# A minibinder against Marinospirillum ferredoxin, mutant by mutant

The starting design is a 94-residue minibinder that rests its third and fourth helices against a surface made mostly of loops on its target, ferredoxin from Marinospirillum. Every structure and outcome here is computed, and none is measured.

Target sequence: MALLWVGATKLSAAATQPLLDSLQAGGLAWRESCRNGVCGVCACQLIRGQIDYRGRQPHALDAKERKQGKILPCIAYPASEQLEISSPAHPLNSLPLSSL

Starting design: SAEEIVKEILTEKNNIKKIELFLKIAKLIQEKSPEDEEDEEIKGFLKFYRKRKKYFESVLKNGKAKEEELEDLLDSLSQFMSSIYDKLIAVLNR

A model of the two together, with the target as the first chain:
Amino acid sequence: MALLWVGATKLSAAATQPLLDSLQAGGLAWRESCRNGVCGVCACQLIRGQIDYRGRQPHALDAKERKQGKILPCIAYPASEQLEISSPAHPLNSLPLSSL
Amino acid sequence: SAEEIVKEILTEKNNIKKIELFLKIAKLIQEKSPEDEEDEEIKGFLKFYRKRKKYFESVLKNGKAKEEELEDLLDSLSQFMSSIYDKLIAVLNR
């Protein structure tokens, strides 16, 4: 069981499921659509910790985005004991793009 | 019918033809969707289309792609379209 931080919110993230499942079980309204890595709606920034896609392909992310730490919670599994990710991606008009 | 069009994409085994069908349908979905579309699954479908449109057009033009990556991408796309089948039909019937 990993510790997952989203801002001040602390959640438990089981290693047996993608981060998106743990975010939703923790009561966070997280944007999602495809749940298989193809659309990128769920995308967020990995601030610290590690993830593992376990053979699934993050099709919505190019090499630059991956190097910059963008992840897809719908297919990303915890791979460290603690993780921190950005707040939900993309309320278009109220936050800087870098915080989404 | 809208059902026949979506089923044709989902059952197509030829990658090039599947891409051709997808681009045609995605353009129609985009045209029939308002700019303030609220459905997250339709928005995700259109986001995928906008991000991958040029890549797919390049594959059609020169026939060059990493086959394993293309097939995995198209399989993931088919799974997504299948999961939102009824929504795609509803949009096409607008």

On binder helix 3, the backbones of Glu40 and Glu41 hydrogen-bond to target Ser33. Lys47 lies against target Gly40, and Phe48 covers target Val38 and Cys39. Lys51 forms a salt bridge with target Glu65 and a hydrogen bond to the backbone of target Ala60, while Arg52 bonds to the backbone of target His59.

On binder helix 4, Asp72 and Leu73 meet target His59, the aspartate with a hydrogen bond. Ser76 bonds through its backbone to target Asn36 and touches target Val38, and Phe80 sits on target Ser33, Cys34 and Val38. This design is the first running best.

## 1. p.Glu40Gln/p.Leu73Phe

What follows from removing a charge on helix 3 and adding an aromatic ring on helix 4?

Prediction: The modelled interface deteriorates sharply, so the starting design stays. Glu40 bonds to target Ser33 and Leu73 touches target His59 beforehand, but the mutant cannot be placed reliably. The ring may crowd the histidine, although neither substitution is tested alone.

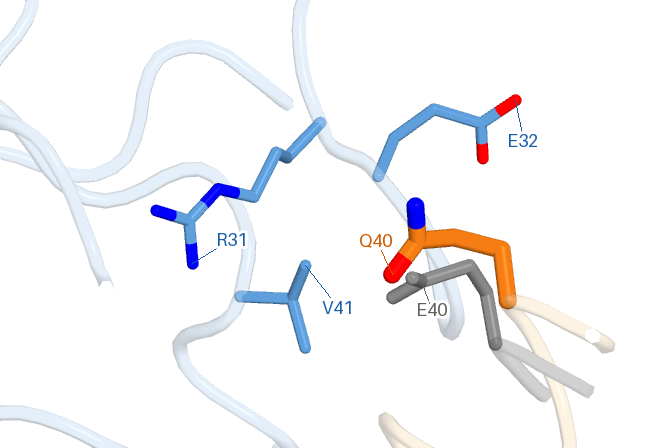
The p.Glu40Gln site, with the old side chain in gray, the new one in orange and target Arg31, Glu32 and Val41 in blue. Throughout, dashed lines are the polar contacts of just the one model drawn; some don't hold up in repeat predictions, and the text doesn't count them.

## 2. p.Arg52Pro

How does the design respond to proline in place of arginine in helix 3?

Prediction: There is a large deterioration in the modelled interface, and Arg52 is retained. The arginine hydrogen-bonds to the backbone of target His59, whereas the mutant has no dependable binding position. Proline cannot donate that bond and tends to disrupt helices, so either effect could be responsible.

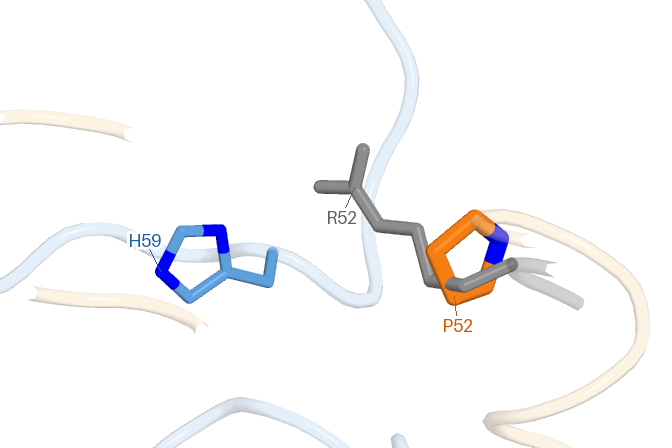
The p.Arg52Pro substitution beside target His59.

## 3. p.Gly44Met/p.Arg52His/p.Ser76Thr

What happens when helix 3 takes a methionine and a histidine, and helix 4 a threonine?

Prediction: The modelled interface deteriorates greatly, and the mutant is dropped. Its placement is too uncertain to assign contacts. Gly44 grazes target Ser33, Cys39 and Val41, perhaps leaving too little room for methionine. Histidine may not reach target His59 as Arg52 does, and branched threonine may fit poorly by target Asn36 and Val38.

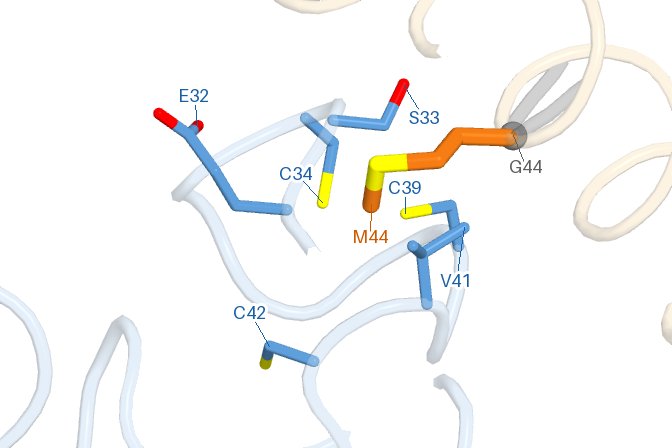
The p.Gly44Met site, overlaid on the earlier design's pose, near target Ser33, Cys34, Cys39 and Val41.

## 4. p.Lys54Ser

Does it matter if a long, charged side chain on helix 3 becomes short and neutral?

Prediction: The modelled interface is essentially unchanged, as is the running best. Neither lysine nor serine holds a steady contact with the target here, which probably explains the indifference.

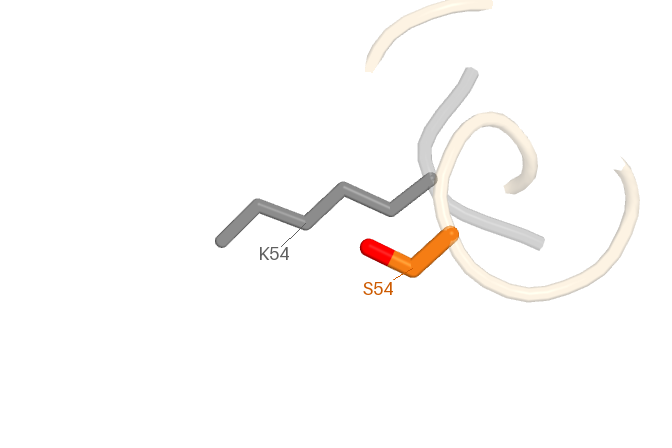
The p.Lys54Ser site, with no target residue close enough to draw.

## 5. p.Phe45Leu/p.Asp72Gln

What comes of trading a ring for leucine on helix 3 and an acid for an amide on helix 4?

Prediction: The modelled interface holds about level, and neither substitution is kept. Leu45 lacks the faint contact of Phe45 with target Ser33, and Gln72 gives up both bonding and packing with target His59. Meanwhile, binder Lys51 gains packing against target Ala60, and binder Ser76 shifts its packing from target Val38 to Asn36. These gains may offset the losses.

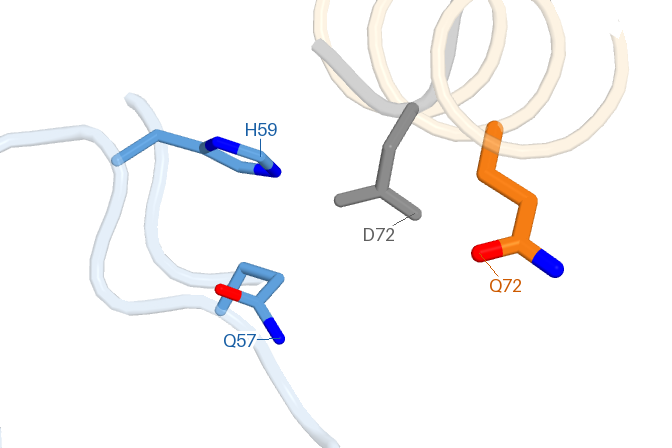
The p.Asp72Gln substitution with target Gln57 and His59.

## 6. p.Ile5Leu

What is the effect of exchanging two hydrophobic isomers in helix 1?

Prediction: Little changes in the modelled interface, so Ile5 stays. Neither side chain makes lasting contact with the target, and such a conservative exchange presumably preserves the binder's fold.

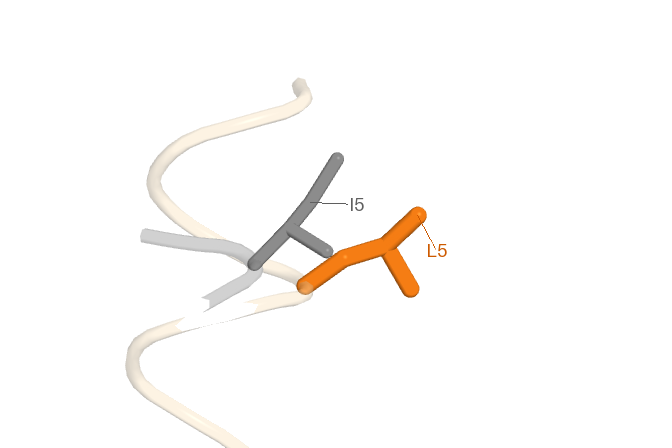
The p.Ile5Leu site, with no target residue within drawing range.

## 7. p.Glu40Asp/p.Lys47Glu/p.Leu73Phe

How does a shorter acid and a reversed charge on helix 3 combine with phenylalanine on helix 4?

Prediction: The modelled interface deteriorates, leaving the starting design ahead. The original residues contact target Ser33, Gly40 and His59, respectively, but no trustworthy arrangement emerges for the mutant. It shares Phe73 with mutant 1, which casts suspicion on that ring without isolating it.

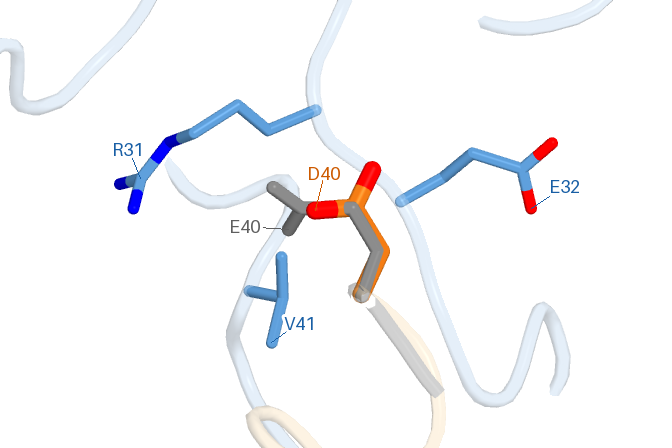
The p.Glu40Asp site, superimposed on the earlier design's pose, with target Arg31, Glu32 and Val41.

## 8. p.Leu73Met/p.Ser76Gly/p.Phe80Trp

What if helix 4 receives methionine, glycine and tryptophan together?

Prediction: The modelled interface stays much the same, and the mutant is not adopted. Met73 keeps the packing against target His59 and adds a bond from its own backbone. Gly76 retains the backbone bond to target Asn36 but loses target Val38. Trp80 hydrogen-bonds to target Ser33 and covers Cys34, Val38 and Cys39, while binder Glu69 picks up target Gln57. A larger ring at position 80 seems tolerable in this company.

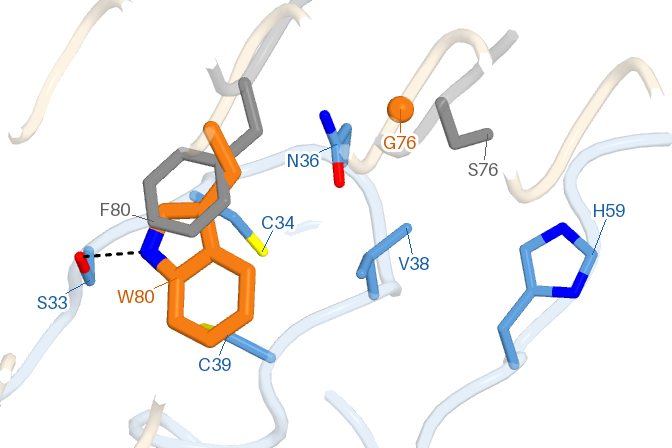
The p.Phe80Trp/p.Ser76Gly substitutions among target Ser33, Cys34, Asn36, Val38, Cys39 and His59.

## 9. p.Phe48Trp/p.Phe80Tyr

How do other aromatics compare with these phenylalanines of helices 3 and 4?

Prediction: The modelled interface deteriorates severely, and both phenylalanines remain. Together they cover target Val38 and the nearby Cys34 and Cys39, whereas the mutant finds no convincing seat. Extra bulk at 48 or a hydroxyl at 80 may suit this largely nonpolar patch poorly. Size alone at 80 is an unlikely cause, given mutant 8.

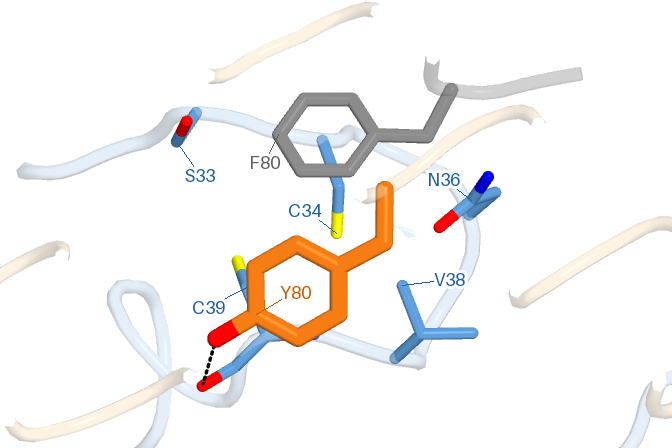
The p.Phe80Tyr site facing target Ser33, Cys34, Asn36, Val38 and Cys39.

## 10. p.Asp72Ala/p.Leu73Met/p.Leu77Trp

Where do alanine, methionine and tryptophan in this stretch of helix 4 leave the design?

Prediction: A steep deterioration of the modelled interface rules this mutant out. Originally Asp72 and Leu73 engage target His59, and Leu77 brushes target Val38; the new contacts cannot be trusted. Met73 and the loss of the Asp72 contacts are each tolerated in earlier mutants, so bulky Trp77 is a plausible but unproven cause.

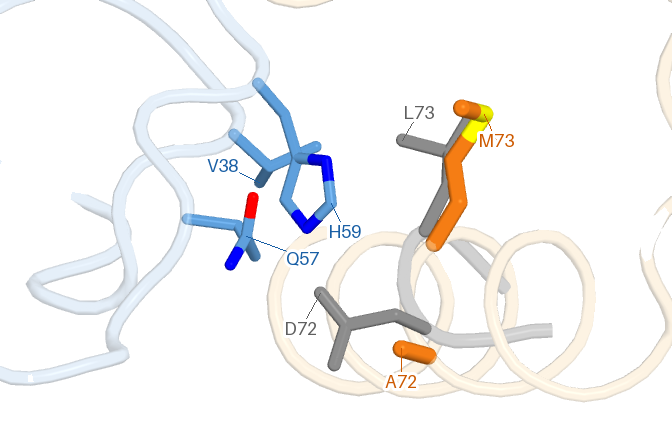
The p.Leu73Met/p.Asp72Ala substitutions near target Val38, Gln57 and His59.

## 11. p.Phe45Tyr/p.Asp72Ile

What results from an added hydroxyl on helix 3 and a branched hydrophobic residue on helix 4?

Prediction: The modelled interface deteriorates markedly, and the starting design stands. Phe45 skims target Ser33 and Asp72 bonds to target His59, but the mutant docks in no reliable way. Mutant 5 loses those contacts at no evident cost, so the trouble probably lies in what the new side chains introduce.

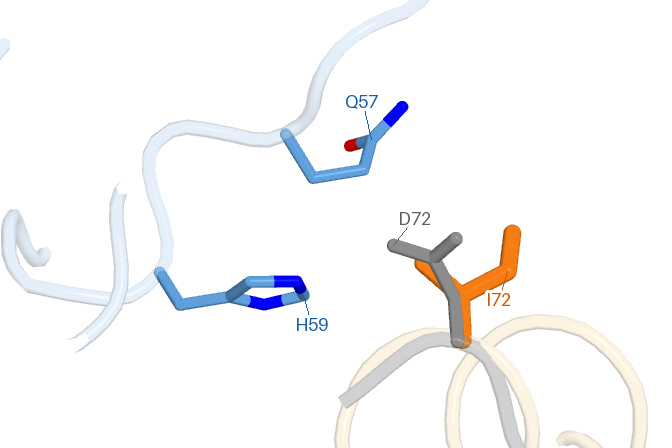
The p.Asp72Ile substitution alongside target Gln57 and His59.

## 12. p.Glu69Tyr/p.Ser76Asn/p.Ser83Gln

What do a tyrosine and two amides spaced along helix 4 do?

Prediction: The modelled interface improves, and this mutant becomes the running best. Tyr69 rests against target His59, which Glu69 hardly reaches. Asn76 keeps its backbone bond to target Asn36, adds a bond to that residue's backbone, and packs there instead of on target Val38. Gln83 bonds to the backbone of target Ser33, where Ser83 has no steady contact. Amides suit exposed loop backbone, although the credit cannot be divided among the three.

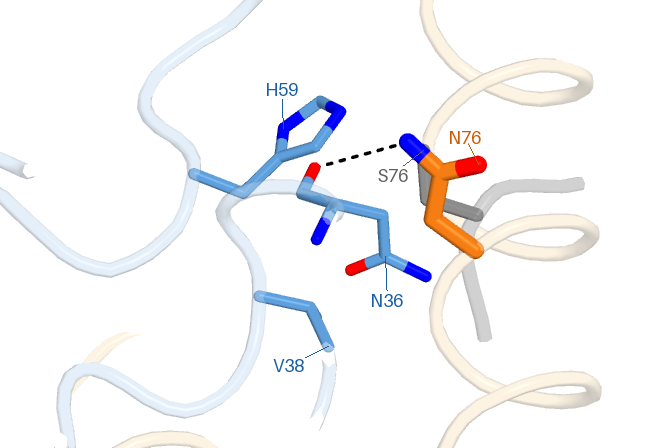
The p.Ser76Asn site with target Asn36, Val38 and His59.

## 13. p.Asn76Gln/p.Phe80Thr/p.Gln83Tyr

How does helix 4 fare with a longer amide, a threonine and a tyrosine?

Prediction: The modelled interface deteriorates heavily, so mutant 12 remains the running best. There, Asn76 and Gln83 bond to target Asn36 and Ser33, and Phe80 covers target Cys34, Val38 and Cys39. The new mutant has no well-defined placement. Threonine is probably too small to replace the ring, and the other substitutions may disturb the hydrogen bonds.

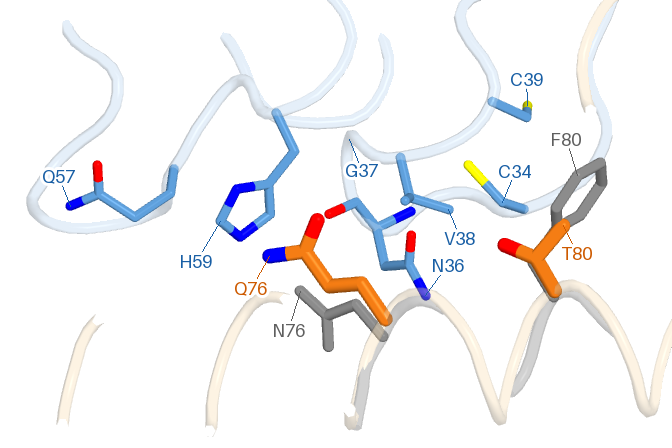
The p.Phe80Thr/p.Asn76Gln substitutions, laid over the earlier design's pose, near target Cys34, Asn36, Val38 and Cys39.

## 14. p.Glu41Phe/p.Phe48Arg/p.Lys51Arg

What happens when helix 3 takes a new phenylalanine and two arginines?

Prediction: Relative to mutant 12, the modelled interface deteriorates drastically, and nothing is carried forward. In the running best, Glu41 bonds to target Ser33, Phe48 lies on target Val38, and Lys51 engages target Ala60 and Glu65. The mutant's position is unresolved. Setting a charge against valine and removing a polar partner from serine could both be costly.

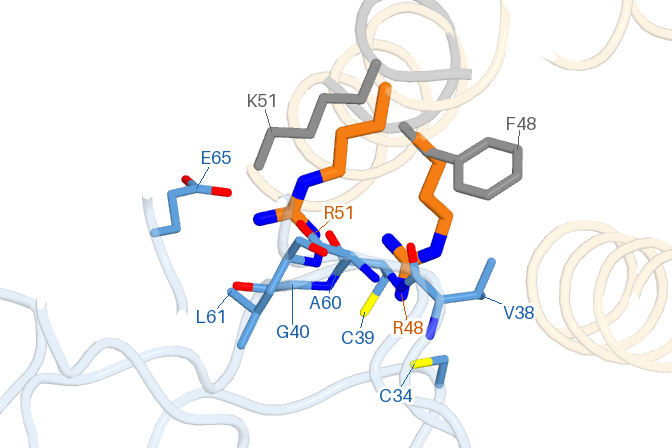
The p.Lys51Arg/p.Phe48Arg substitutions, overlaid on the earlier design's pose, with target Val38, Cys39, Ala60 and Glu65.

## 15. p.Gly44Ala/p.Gln79Ser

What is the effect of an extra methyl group on helix 3 and a shorter polar residue on helix 4?

Prediction: The pair improves the modelled interface, and both join the running best. Ala44 packs against target Cys39, which glycine only grazes, while position 79 remains marginal to target Asn36. Alanine may fill a small gap and steady the helix, making it the likelier contributor, though it is not tested alone.

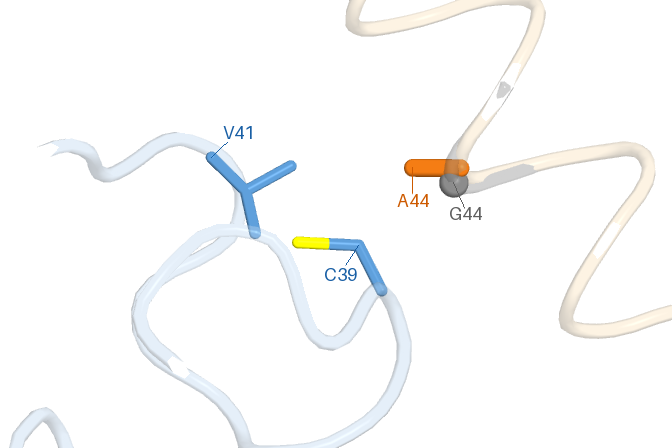
The p.Gly44Ala site next to target Cys39 and Val41.

## 16. p.Glu41Lys

What does a single charge reversal on helix 3 do?

Prediction: The modelled interface deteriorates strongly, and mutant 15 stays the running best. Lys41 still touches target Ser33 but lacks the glutamate's hydrogen bond. Binder Gln83 gains packing and a bond with target Cys34, evidently too little to compensate. The lost bond, the positive charge or both probably account for the decline.

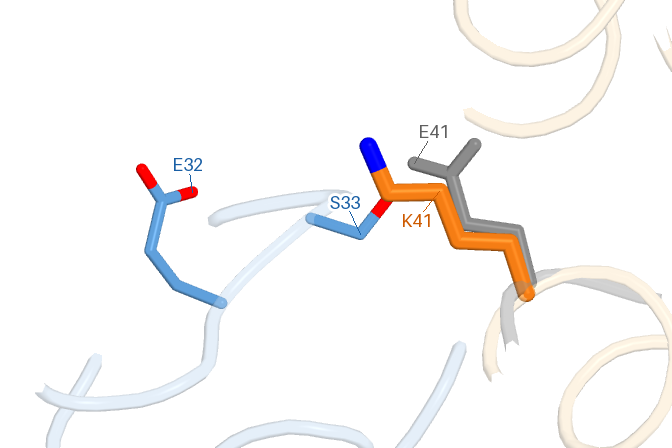
The p.Glu41Lys substitution beside target Glu32 and Ser33.

## 17. p.Glu40Asp/p.Tyr69Thr/p.Gln83Tyr

What if an acid on helix 3 is shortened while helix 4 loses one tyrosine and gains another?

Prediction: This combination makes the modelled interface deteriorate and is set aside. Asp40 preserves the salt bridge that Glu40 by now makes with target Arg31. Thr69 scarcely reaches target His59, whereas Tyr69 covers both it and Gln57. Tyr83 leans on target Ser33 without the glutamine's hydrogen bonds. The helix 4 losses therefore look the likelier cause.

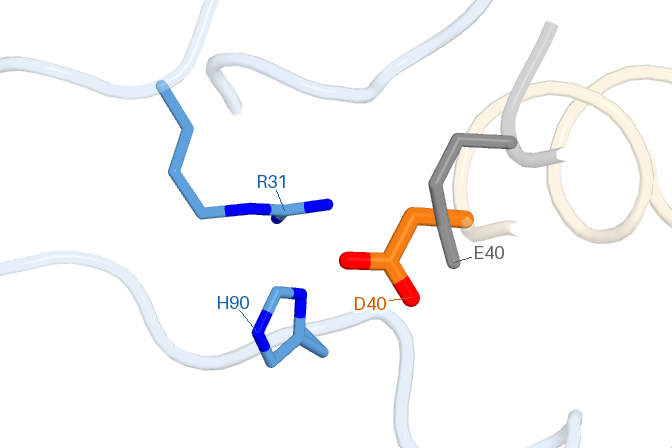
The p.Glu40Asp site with target Arg31 and His90.

## 18. p.Leu73Met

How does methionine on its own compare with this leucine of helix 4?

Prediction: The modelled interface improves over mutant 15, and Met73 is kept. Both residues pack against target His59 and bond to it through their backbone, so the contacts do not explain the gain. Flexible methionine may fit more comfortably, a benefit that mutants 8 and 10 could mask or lack in their different surroundings.

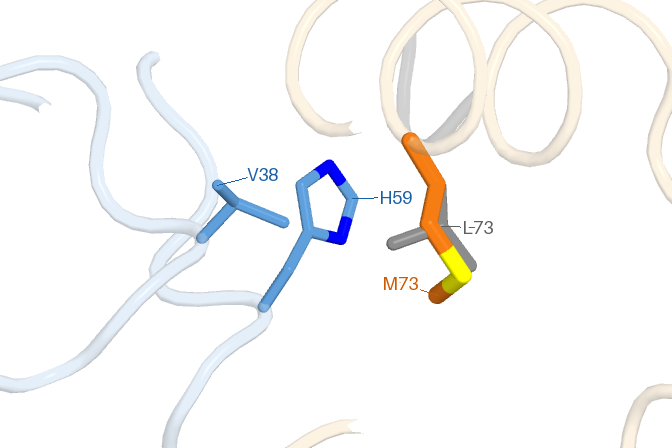
The p.Leu73Met substitution near target Val38 and His59.

## What the target asks of a binder

Mutant 18 is the best design overall, with a modelled interface greatly improved over the start and predicted with confidence. It carries p.Gly44Ala/p.Glu69Tyr/p.Leu73Met/p.Ser76Asn/p.Gln79Ser/p.Ser83Gln.

Final design: SAEEIVKEILTEKNNIKKIELFLKIAKLIQEKSPEDEEDEEIKAFLKFYRKRKKYFESVLKNGKAKEEYLEDMLDNLSSFMSQIYDKLIAVLNR

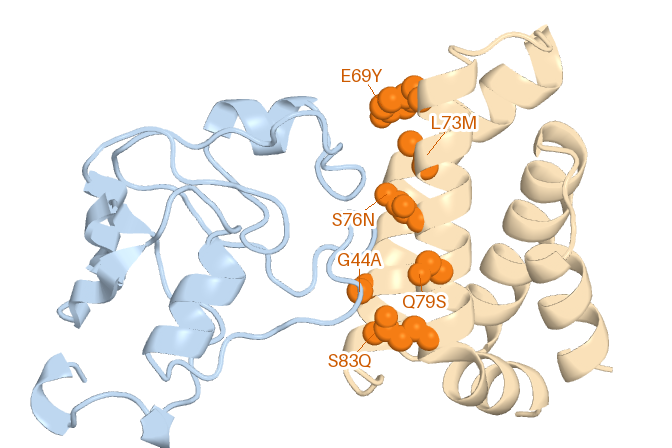
The whole final complex, with the target in pale blue, the binder in pale orange and side chains that differ from the start as orange spheres.

The predictions favor a nonpolar center over target Cys34, Val38 and Cys39, supplied by binder Phe48, Phe80, Leu77 and a small Ala44. Around target His59 they favor aromatic Tyr69, flexible Met73 and an Arg52 that bonds to the backbone of target His59 and Leu61. Binder Asp72 also bonds to the histidine, though that contact appears dispensable in one combination.

Around this center, the models prefer polar partners: binder Glu41 and Gln83 for target Ser33, binder Asn76 for target Asn36, and salt bridges from binder Glu40 and Lys51 to target Arg31 and Glu65, respectively. The substitutions tried at binder positions 5 and 54 make little difference.

The clearest things to avoid, according to the predictions, are proline at binder position 52 and lysine at 41. Bulkier residues at 44, 48 or 77, a charge at 48, phenylalanine at 73, threonine or tyrosine at 80 and tyrosine at 83 also call for caution, although each appears only alongside other substitutions.